Nanobody mutations at the surface of an N-acetyltransferase

A glutamate on a strand of the target, an N-acetyltransferase from Enterobacterales, meets both CDR1 and CDR2 of the starting nanobody. Beside it lies a helix bearing hydrophobic side chains, while CDR3 reaches another helix and the edge of a strand. All structures and binding effects described here are computed predictions, and none has been measured.

Target sequence: MKIVPYEPQHLLLIKPQPSQESLERTPERAAQLAQYESFTGLIGDRVVAIGGLVELNPIRAYLYLIVTDDIQHQWIQLYRVARRLIGLALNDYIRLETLSAFPEADRWLELIGFQFEGVMRRAGPDGCDAKMYSIVRVDDAVHTISQQ

Starting binder: QVQLVESGGGLVQPGGSLRLSCAASGSTSGFNIRGWYRQAPGKQRELVAHIYSLGLTKYADSVKGRFTISRDNAKNTVYLQMNSLKPEDTAVYYCNEKRGRFDFGLGGGFEITDSWGQGTQVTVSS

Predicted complex (target, then binder):
């Protein structure tokens, strides 16, 4: 799998795993993802992953990931990319968060360092419950921000 | 706000090299898209290169293989190494920082903030 910068056509071409098929993949959404720190995983010309980080406020960010069924042959490389992204992001953000709407994601999120926080009732894309996972930096960055 | 200051422009002969620098100051996170754009007289501003926080890079086809974008996070500075310069590379070069944000609060939504430097002239001529 080759990691490249995200391009809007990648969202239009990806065939997400079944649990993510309801994700919005319009031209407008595709253009929006290009404004975030987004990347694409390719096998040849085939899009197998899209992911990145969305800033929610100056100290908080959301990690997103869309994958195809082909990702199971690339999980080590995806793990390495996710760990590197998280490591870089924690230099700037106190809190990283993500939602899980299916059980298979739970173990993978824990493997890359996320901890379960709670159930968000009916927050999933089809109105299912979603699980909030987070990584929270333990240093005293809140005092640093308040003194600005 | 983020303030961007370009340096390193000038006059150079065809086949020559220049290195542009873009120092950022003010409140900025390292998680952003940094880049270089250029505008020749009578033309629209065009992308030259982007660099992402993961170190991924993107180049315009016209400069690919000749220009290299890089960053020094300790100095909060982005560089553009320009080699094998051609008269067609003559333009004002602007550095840029793009931040995309999604706010779920009241009045929130998708927000884009673009910050631009003042530009530096690059002239490639005999």

Numbering is sequential along each chain and follows no antibody scheme. Each trial mutates the best design so far, called the incumbent, and is compared with it.

Does the binder suffer from having leucine in place of Phe31 and serine in place of Asn32? It doesn't; predicted binding strengthens, and both CDR1 mutations are carried forward. Leu31 keeps the phenylalanine's contacts with target Glu37, Leu88, Ala89 and Tyr93 but gives up Leu53 and Leu85. Binder position 32 only grazes Glu37 either way. The contacts do not explain the gain, and neither mutation can take sole credit.

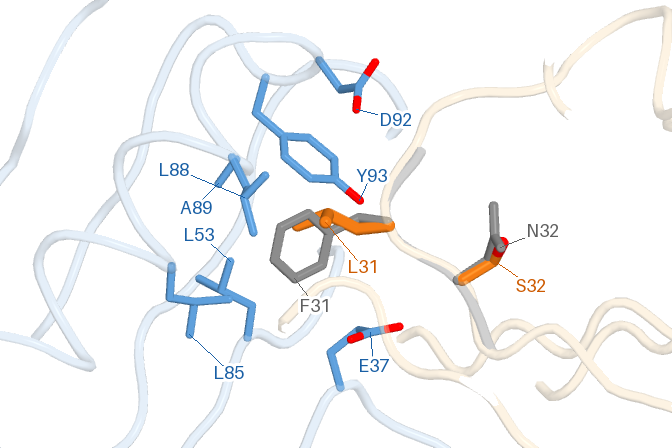
Leucine in place of Phe31 and serine in place of Asn32 near target Glu37, Leu88 and Tyr93, with old side chains gray, new ones orange and target residues blue. The close-ups each come from a single predicted structure, whose polar contacts are dashed; some don't hold up in repeat predictions, and the text doesn't count them.

Does the variant with proline in place of Gly100 and tyrosine in place of Phe104 hold the target more tightly? Seemingly not; its modelled grip loosens. In CDR3, Gly100 makes a backbone-to-backbone hydrogen bond with target Gln35. Proline, rigid and lacking an amide hydrogen, rests against Gln35 and Tyr36 without that bond. This may be the cost, although Tyr104, which keeps the contact with target Leu56, could share the blame.

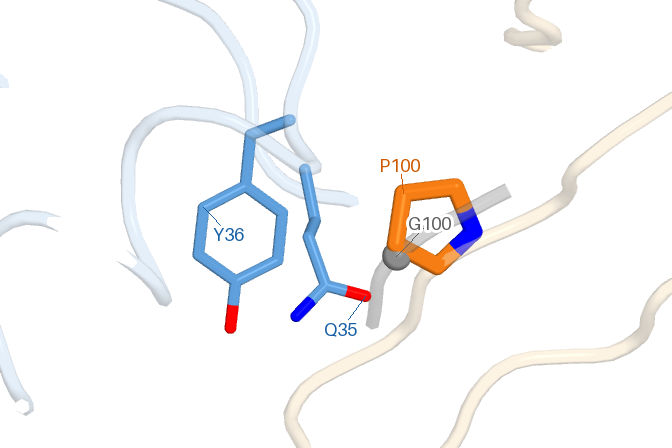
Proline in place of Gly100, beside target Gln35 and Tyr36.

Would tyrosine in place of Ser53 give a better binder than the incumbent? Yes, a better binder is predicted, and it becomes the incumbent. This CDR2 residue loses serine's side-chain hydrogen bond to target Glu37 but keeps the backbone one. The ring lies against Glu37, Leu85, Leu88 and Ala89, while the hydroxyl bonds to Asp92 and the backbone of Leu88 and Ala89. Tyrosine appears to suit both the hydrophobic and polar parts of this target helix.

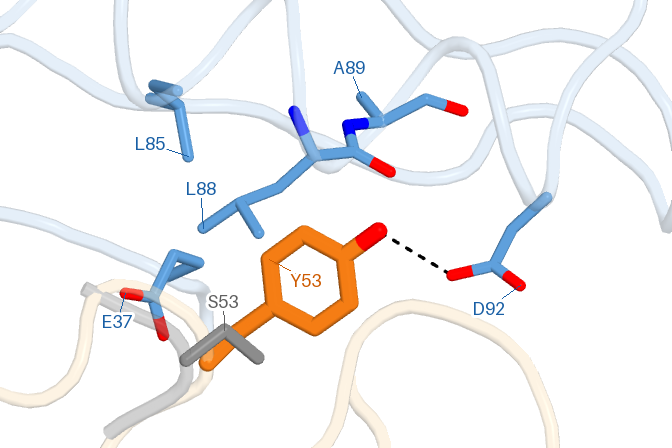
Tyrosine in place of Ser53, among target Glu37, Leu85, Leu88, Ala89 and Asp92.

Weaker or stronger: the binder with isoleucine in place of Arg101? Much weaker, by prediction. The CDR3 arginine lies along target Glu55 and Leu56, whereas isoleucine reaches only Glu55. A short, branched hydrocarbon is probably a poor substitute for arginine beside an acidic residue, even though binder Arg99 picks up a salt bridge to it.

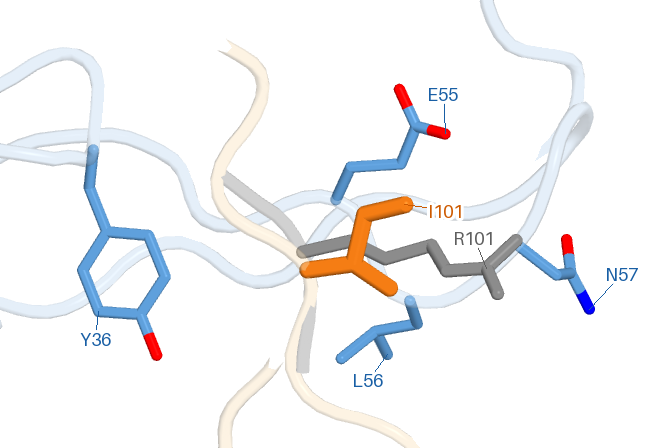
Isoleucine in place of Arg101, near target Glu55 and Leu56.

Tighter or looser binding with lysine in place of Arg101 and leucine in place of Phe102? Looser, in the model. Lysine keeps the positive charge and the contact with target Glu55 but loses target Leu56. Leu102 preserves the backbone hydrogen bond with Glu55, which needs no particular side chain. This trial alone cannot divide the loss between the mutations.

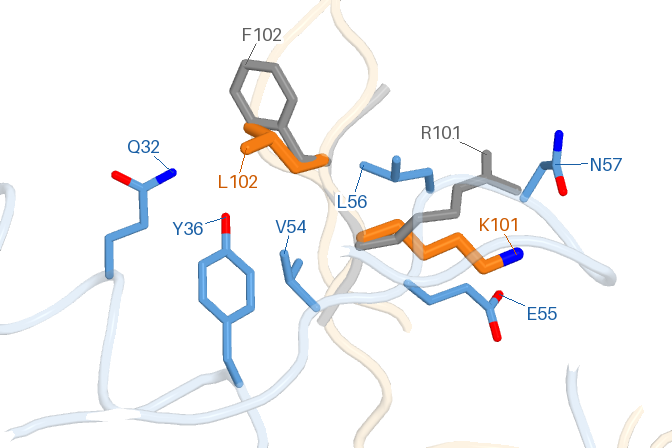
Lysine in place of Arg101 and leucine in place of Phe102, near target Tyr36, Glu55 and Leu56.

Does arginine in place of Lys98 cost anything in binding? No cost; predicted binding holds about level, and the incumbent stays. The CDR3 lysine hardly reaches target Gln35, while arginine leans on it and forms a hydrogen bond. An added polar contact need not pay, perhaps because both partners must give up water to make it.

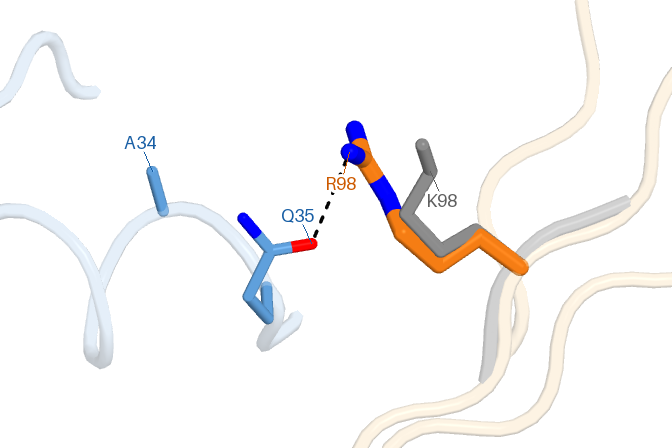
Arginine in place of Lys98, beside target Ala34 and Gln35.

Is binding compromised by histidine in place of Leu31 and threonine in place of the binder's Leu56? Yes, predicted binding is badly compromised. In the incumbent, Leu31 sits against target Glu37, Leu53, Glu55 and Tyr93, and Leu56 of CDR2 covers target Val4 and Pro5. The variant cannot be placed reliably, so its contacts are unknown. Making these hydrophobic positions more polar is a plausible cause, but either mutation could dominate.

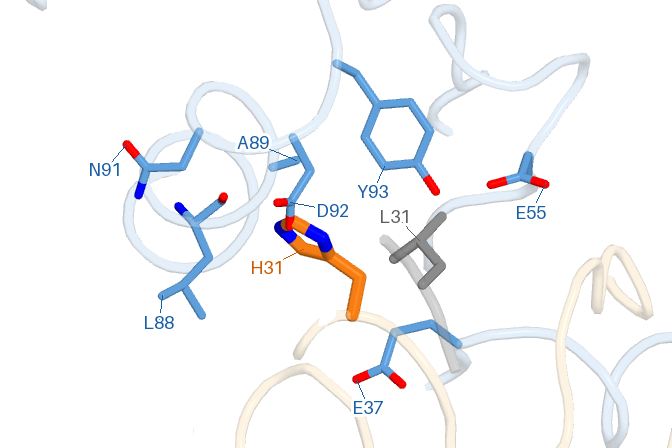
Histidine in place of Leu31, laid onto the incumbent's pose near target Glu37, Glu55 and Tyr93.

Does the binder grip more tightly with serine in place of Tyr53 and arginine in place of Phe110? Seemingly not; its computed grip loosens greatly. Serine bonds to target Glu37 but abandons tyrosine's contacts with Leu85, Leu88, Ala89 and Asp92. In CDR3, Phe110 spans target Gln32, Gln35 and Tyr36, of which arginine retains only Gln32. Separate patches thus lose an aromatic ring together, and both losses may contribute.

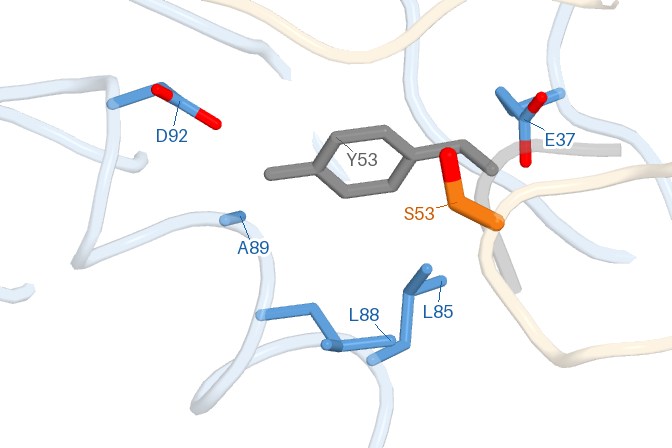
Serine in place of Tyr53, facing target Glu37, Leu85, Leu88 and Asp92.

Would glycine in place of Ser32 and alanine in place of Arg101 make a better binder? No, a far worse one is predicted. Gly32 gains a backbone hydrogen bond to target Glu37, which serine only brushes. Ala101 still touches target Glu55 but misses the neighbouring Leu56. Removing most of the arginine is a likely cause, given the other replacements there, though glycine's flexibility could also matter.

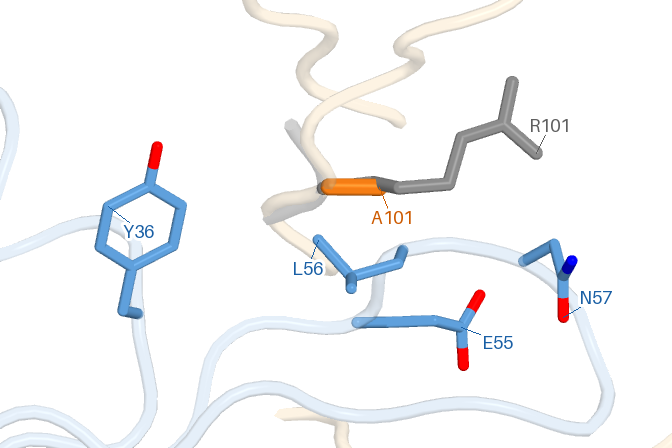
Alanine in place of Arg101, near target Tyr36, Glu55 and Leu56.

Weaker or stronger: the binder with glutamine in place of Leu56 and lysine in place of Arg99? Far weaker, as modelled. Gln56 keeps leucine's contacts with target Val4 and Pro5 and adds a hydrogen bond to the backbone of Ile3. Lys99 forms a salt bridge with target Glu55, which Arg99 scarcely touches. Meanwhile, contacts with target Glu37 shift from binder Tyr52 and Leu54 to Ser32 and Ile33. These exchanges do not clearly explain so large a loss.

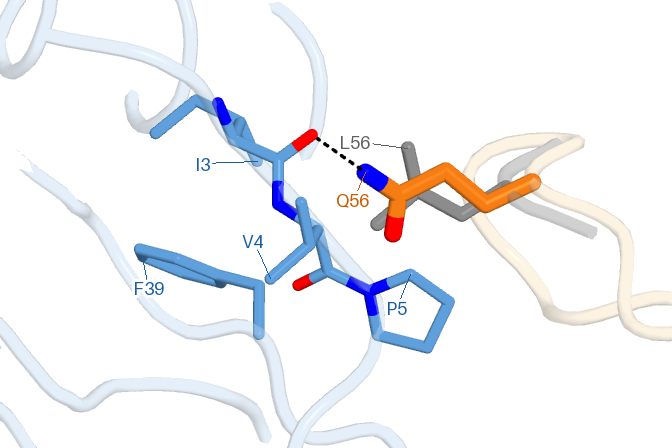
Glutamine in place of binder Leu56, beside target Ile3, Val4 and Pro5.

Tighter or looser binding with asparagine in place of Leu54? Much looser, by prediction. The CDR2 leucine nestles against target Val81, Arg84 and Leu85 and makes backbone hydrogen bonds to Glu37 and Arg84. Asparagine keeps only the bond to Arg84. Since the side chains are similar in size, this helix face probably needs a nonpolar partner.

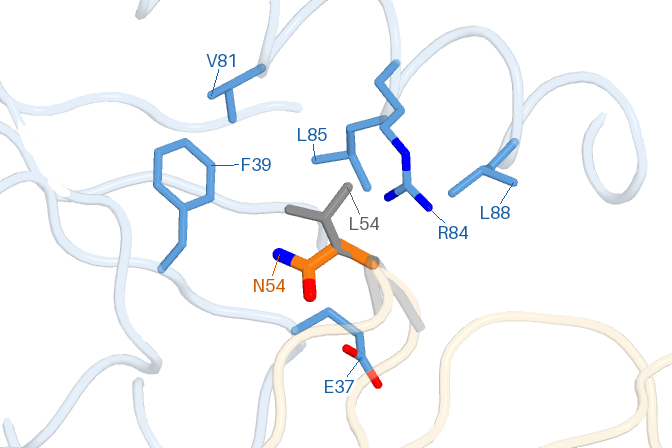
Asparagine in place of Leu54, near target Glu37, Val81, Arg84 and Leu85.

Does arginine in place of Phe110, on its own, cost any binding? Yes, predicted binding falls. Arginine again keeps target Gln32 while losing Gln35 and Tyr36, and binder Gly100 loses its backbone bond with Gln35. A flat ring seems to fit here better than a flexible, charged chain. The drop is smaller than when serine also replaces Tyr53, which supports that tyrosine's value.

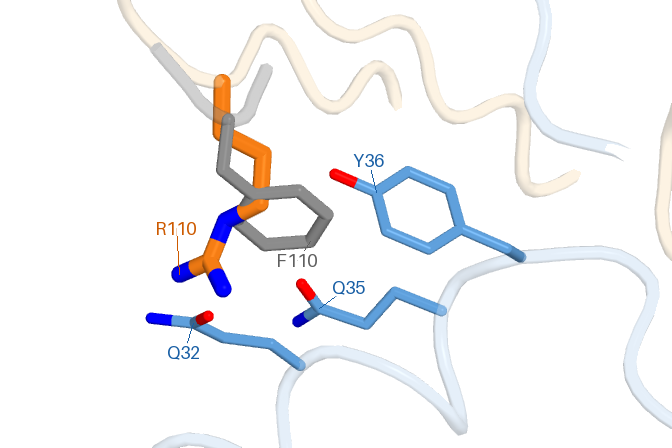
Arginine in place of Phe110, beside target Gln32, Gln35 and Tyr36.

Does threonine in place of Gly100 compromise binding? Yes, modelled binding is compromised. Threonine touches target Gln35 and Tyr36 and bonds to the Gln35 backbone, but glycine's backbone-to-backbone bond disappears. Binder Leu54 also loses its bonds to target Glu37 and Arg84. Together with the proline variant, this suggests that the loop sits best with no side chain here.

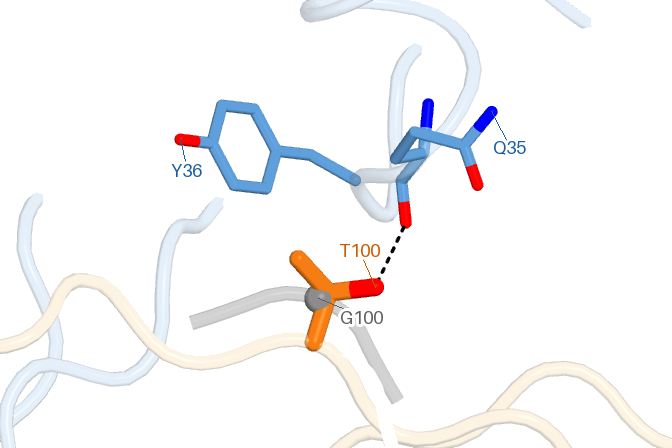
Threonine in place of Gly100, beside target Gln35 and Tyr36.

Does the variant with only lysine in place of Arg101 hold on more tightly? Seemingly not; its predicted grip loosens. Contact with target Glu55 remains, that with target Leu56 goes, and other contacts are unchanged. Positive charge alone appears insufficient, so arginine's reach or its broad guanidinium group may be what counts.

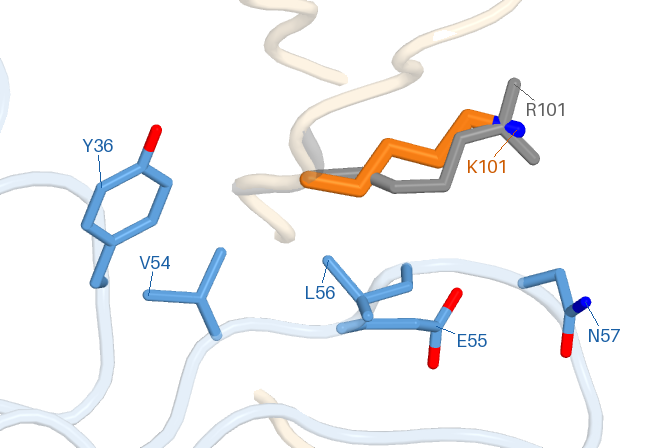
Lysine in place of Arg101, near target Val54, Glu55 and Leu56.

Would aspartate in place of Gly30 and asparagine in place of Ile112 improve on the incumbent? No, a far worse binder is expected. Gly30 of CDR1 skims target Asp92 and Tyr93, and Ile112 of CDR3 rests on target Gln35. The variant has no trustworthy placement from which to read new contacts. Repulsion between binder Asp30 and target Asp92 is one possible cause, and loss of the isoleucine's packing is another.

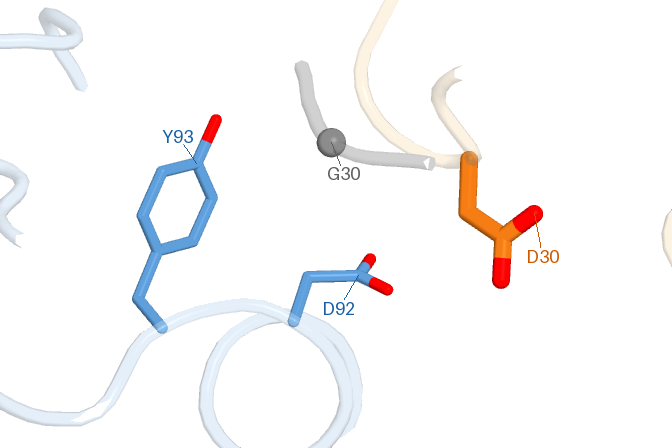
Aspartate in place of Gly30, laid onto the incumbent's pose beside target Asp92 and Tyr93.

Weaker or stronger: the binder with arginine in place of Lys98 and methionine in place of Phe104? Stronger, by prediction, and both mutations join the incumbent. Arg98 hydrogen-bonds to target Gln35, which lysine only grazes. Met104 settles on target Leu56, whereas Phe104 has no consistent contact in the preceding design, and Arg101 lets go of that leucine. Since Arg98 alone changes little, the gain probably comes from the flexible methionine or from the pairing.

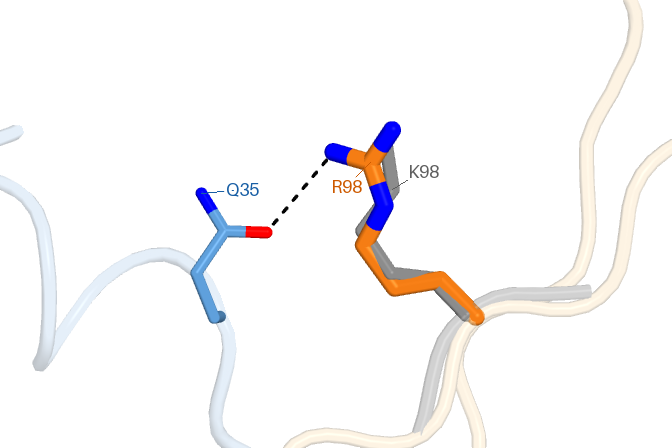
Arginine in place of Lys98, next to target Gln35.

Tighter or looser binding with leucine in place of Arg101? Looser, in the model. Both side chains touch target Glu55, but binder Met104 now slips off target Leu56, while Arg99 gains a salt bridge to Glu55. Arginine is preferred even in an incumbent where it does not rest on target Leu56, so that direct contact cannot be its whole contribution. It may also help position CDR3.

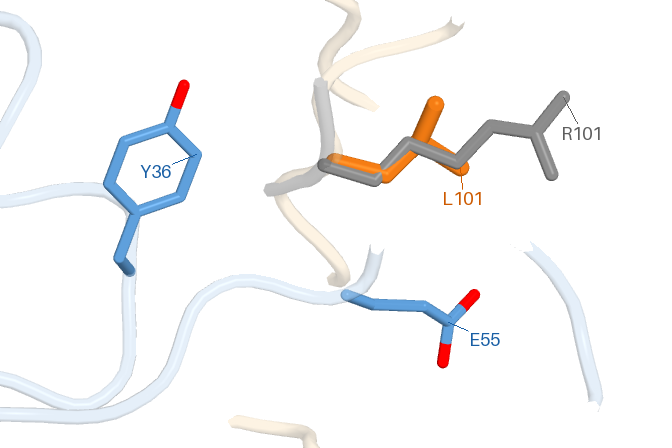
Leucine in place of Arg101, near target Tyr36 and Glu55.

Does tryptophan in place of Asp103 cost anything? Yes, a great deal of predicted binding is lost. Either CDR3 residue makes only glancing contact with target Leu56, so direct contacts offer no explanation. Elsewhere, binder Gly100 loses its backbone bond with target Gln35, although Leu31 gains contact with target Val54 and Arg101 forms a salt bridge with target Glu55. Exchanging a small acid for a bulky ring may reshape the loop.

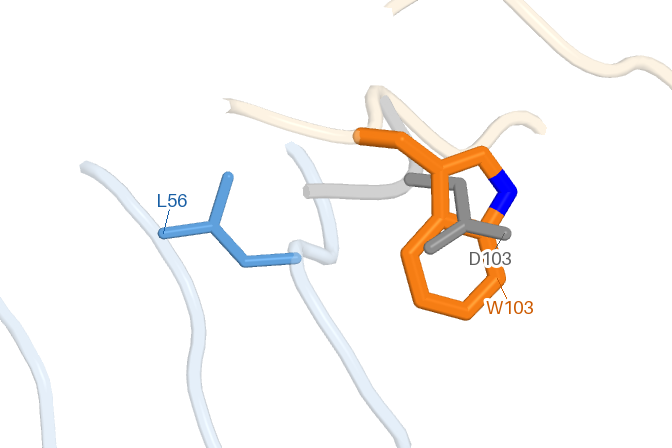
Tryptophan in place of Asp103, near target Leu56.

The best design overall has leucine in place of Phe31, serine in place of Asn32, tyrosine in place of Ser53, arginine in place of Lys98 and methionine in place of Phe104. It is predicted to bind far better than the starting nanobody, and its interface is modelled with confidence.

Final binder: QVQLVESGGGLVQPGGSLRLSCAASGSTSGLSIRGWYRQAPGKQRELVAHIYYLGLTKYADSVKGRFTISRDNAKNTVYLQMNSLKPEDTAVYYCNERRGRFDMGLGGGFEITDSWGQGTQVTVSS

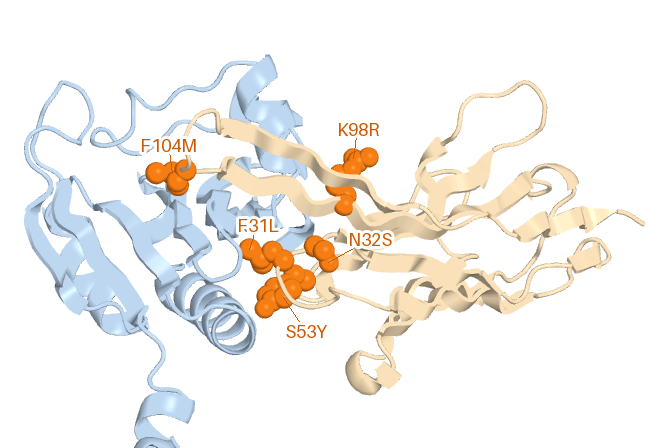
The whole final complex, with the target pale blue, the binder pale orange and the side chains that differ from the start as orange spheres.

Around target Glu37 and the helix from Val81 to Asp92, the predictions favor hydrophobic packing supported by hydrogen bonds. The clearest preferences in the binder are tyrosine at 53, with a ring to pack and a hydroxyl to bond, and nonpolar leucine at 54. Leucines at binder positions 31 and 56 extend the packing toward target Tyr93 and Pro5, though the evidence for them comes only from paired mutations. Binder Tyr52 and Lys58, the latter salt-bridged to target Glu7, also line the interface but are untested.

Along target Gln35, Tyr36, Glu55 and Leu56, the predictions favor a CDR3 with glycine at 100 for backbone bonding, arginine specifically at 101, aromatic phenylalanine at 110, and methionine at 104 together with arginine at 98. They disfavor a polar residue at 54, a positive charge at 110, shorter substitutes for Arg101 and a bulky ring at 103, with a less certain warning against an acid at 30. They also give no reason to collect hydrogen bonds or salt bridges for their own sake, since several variants gain these and are still predicted to bind more weakly.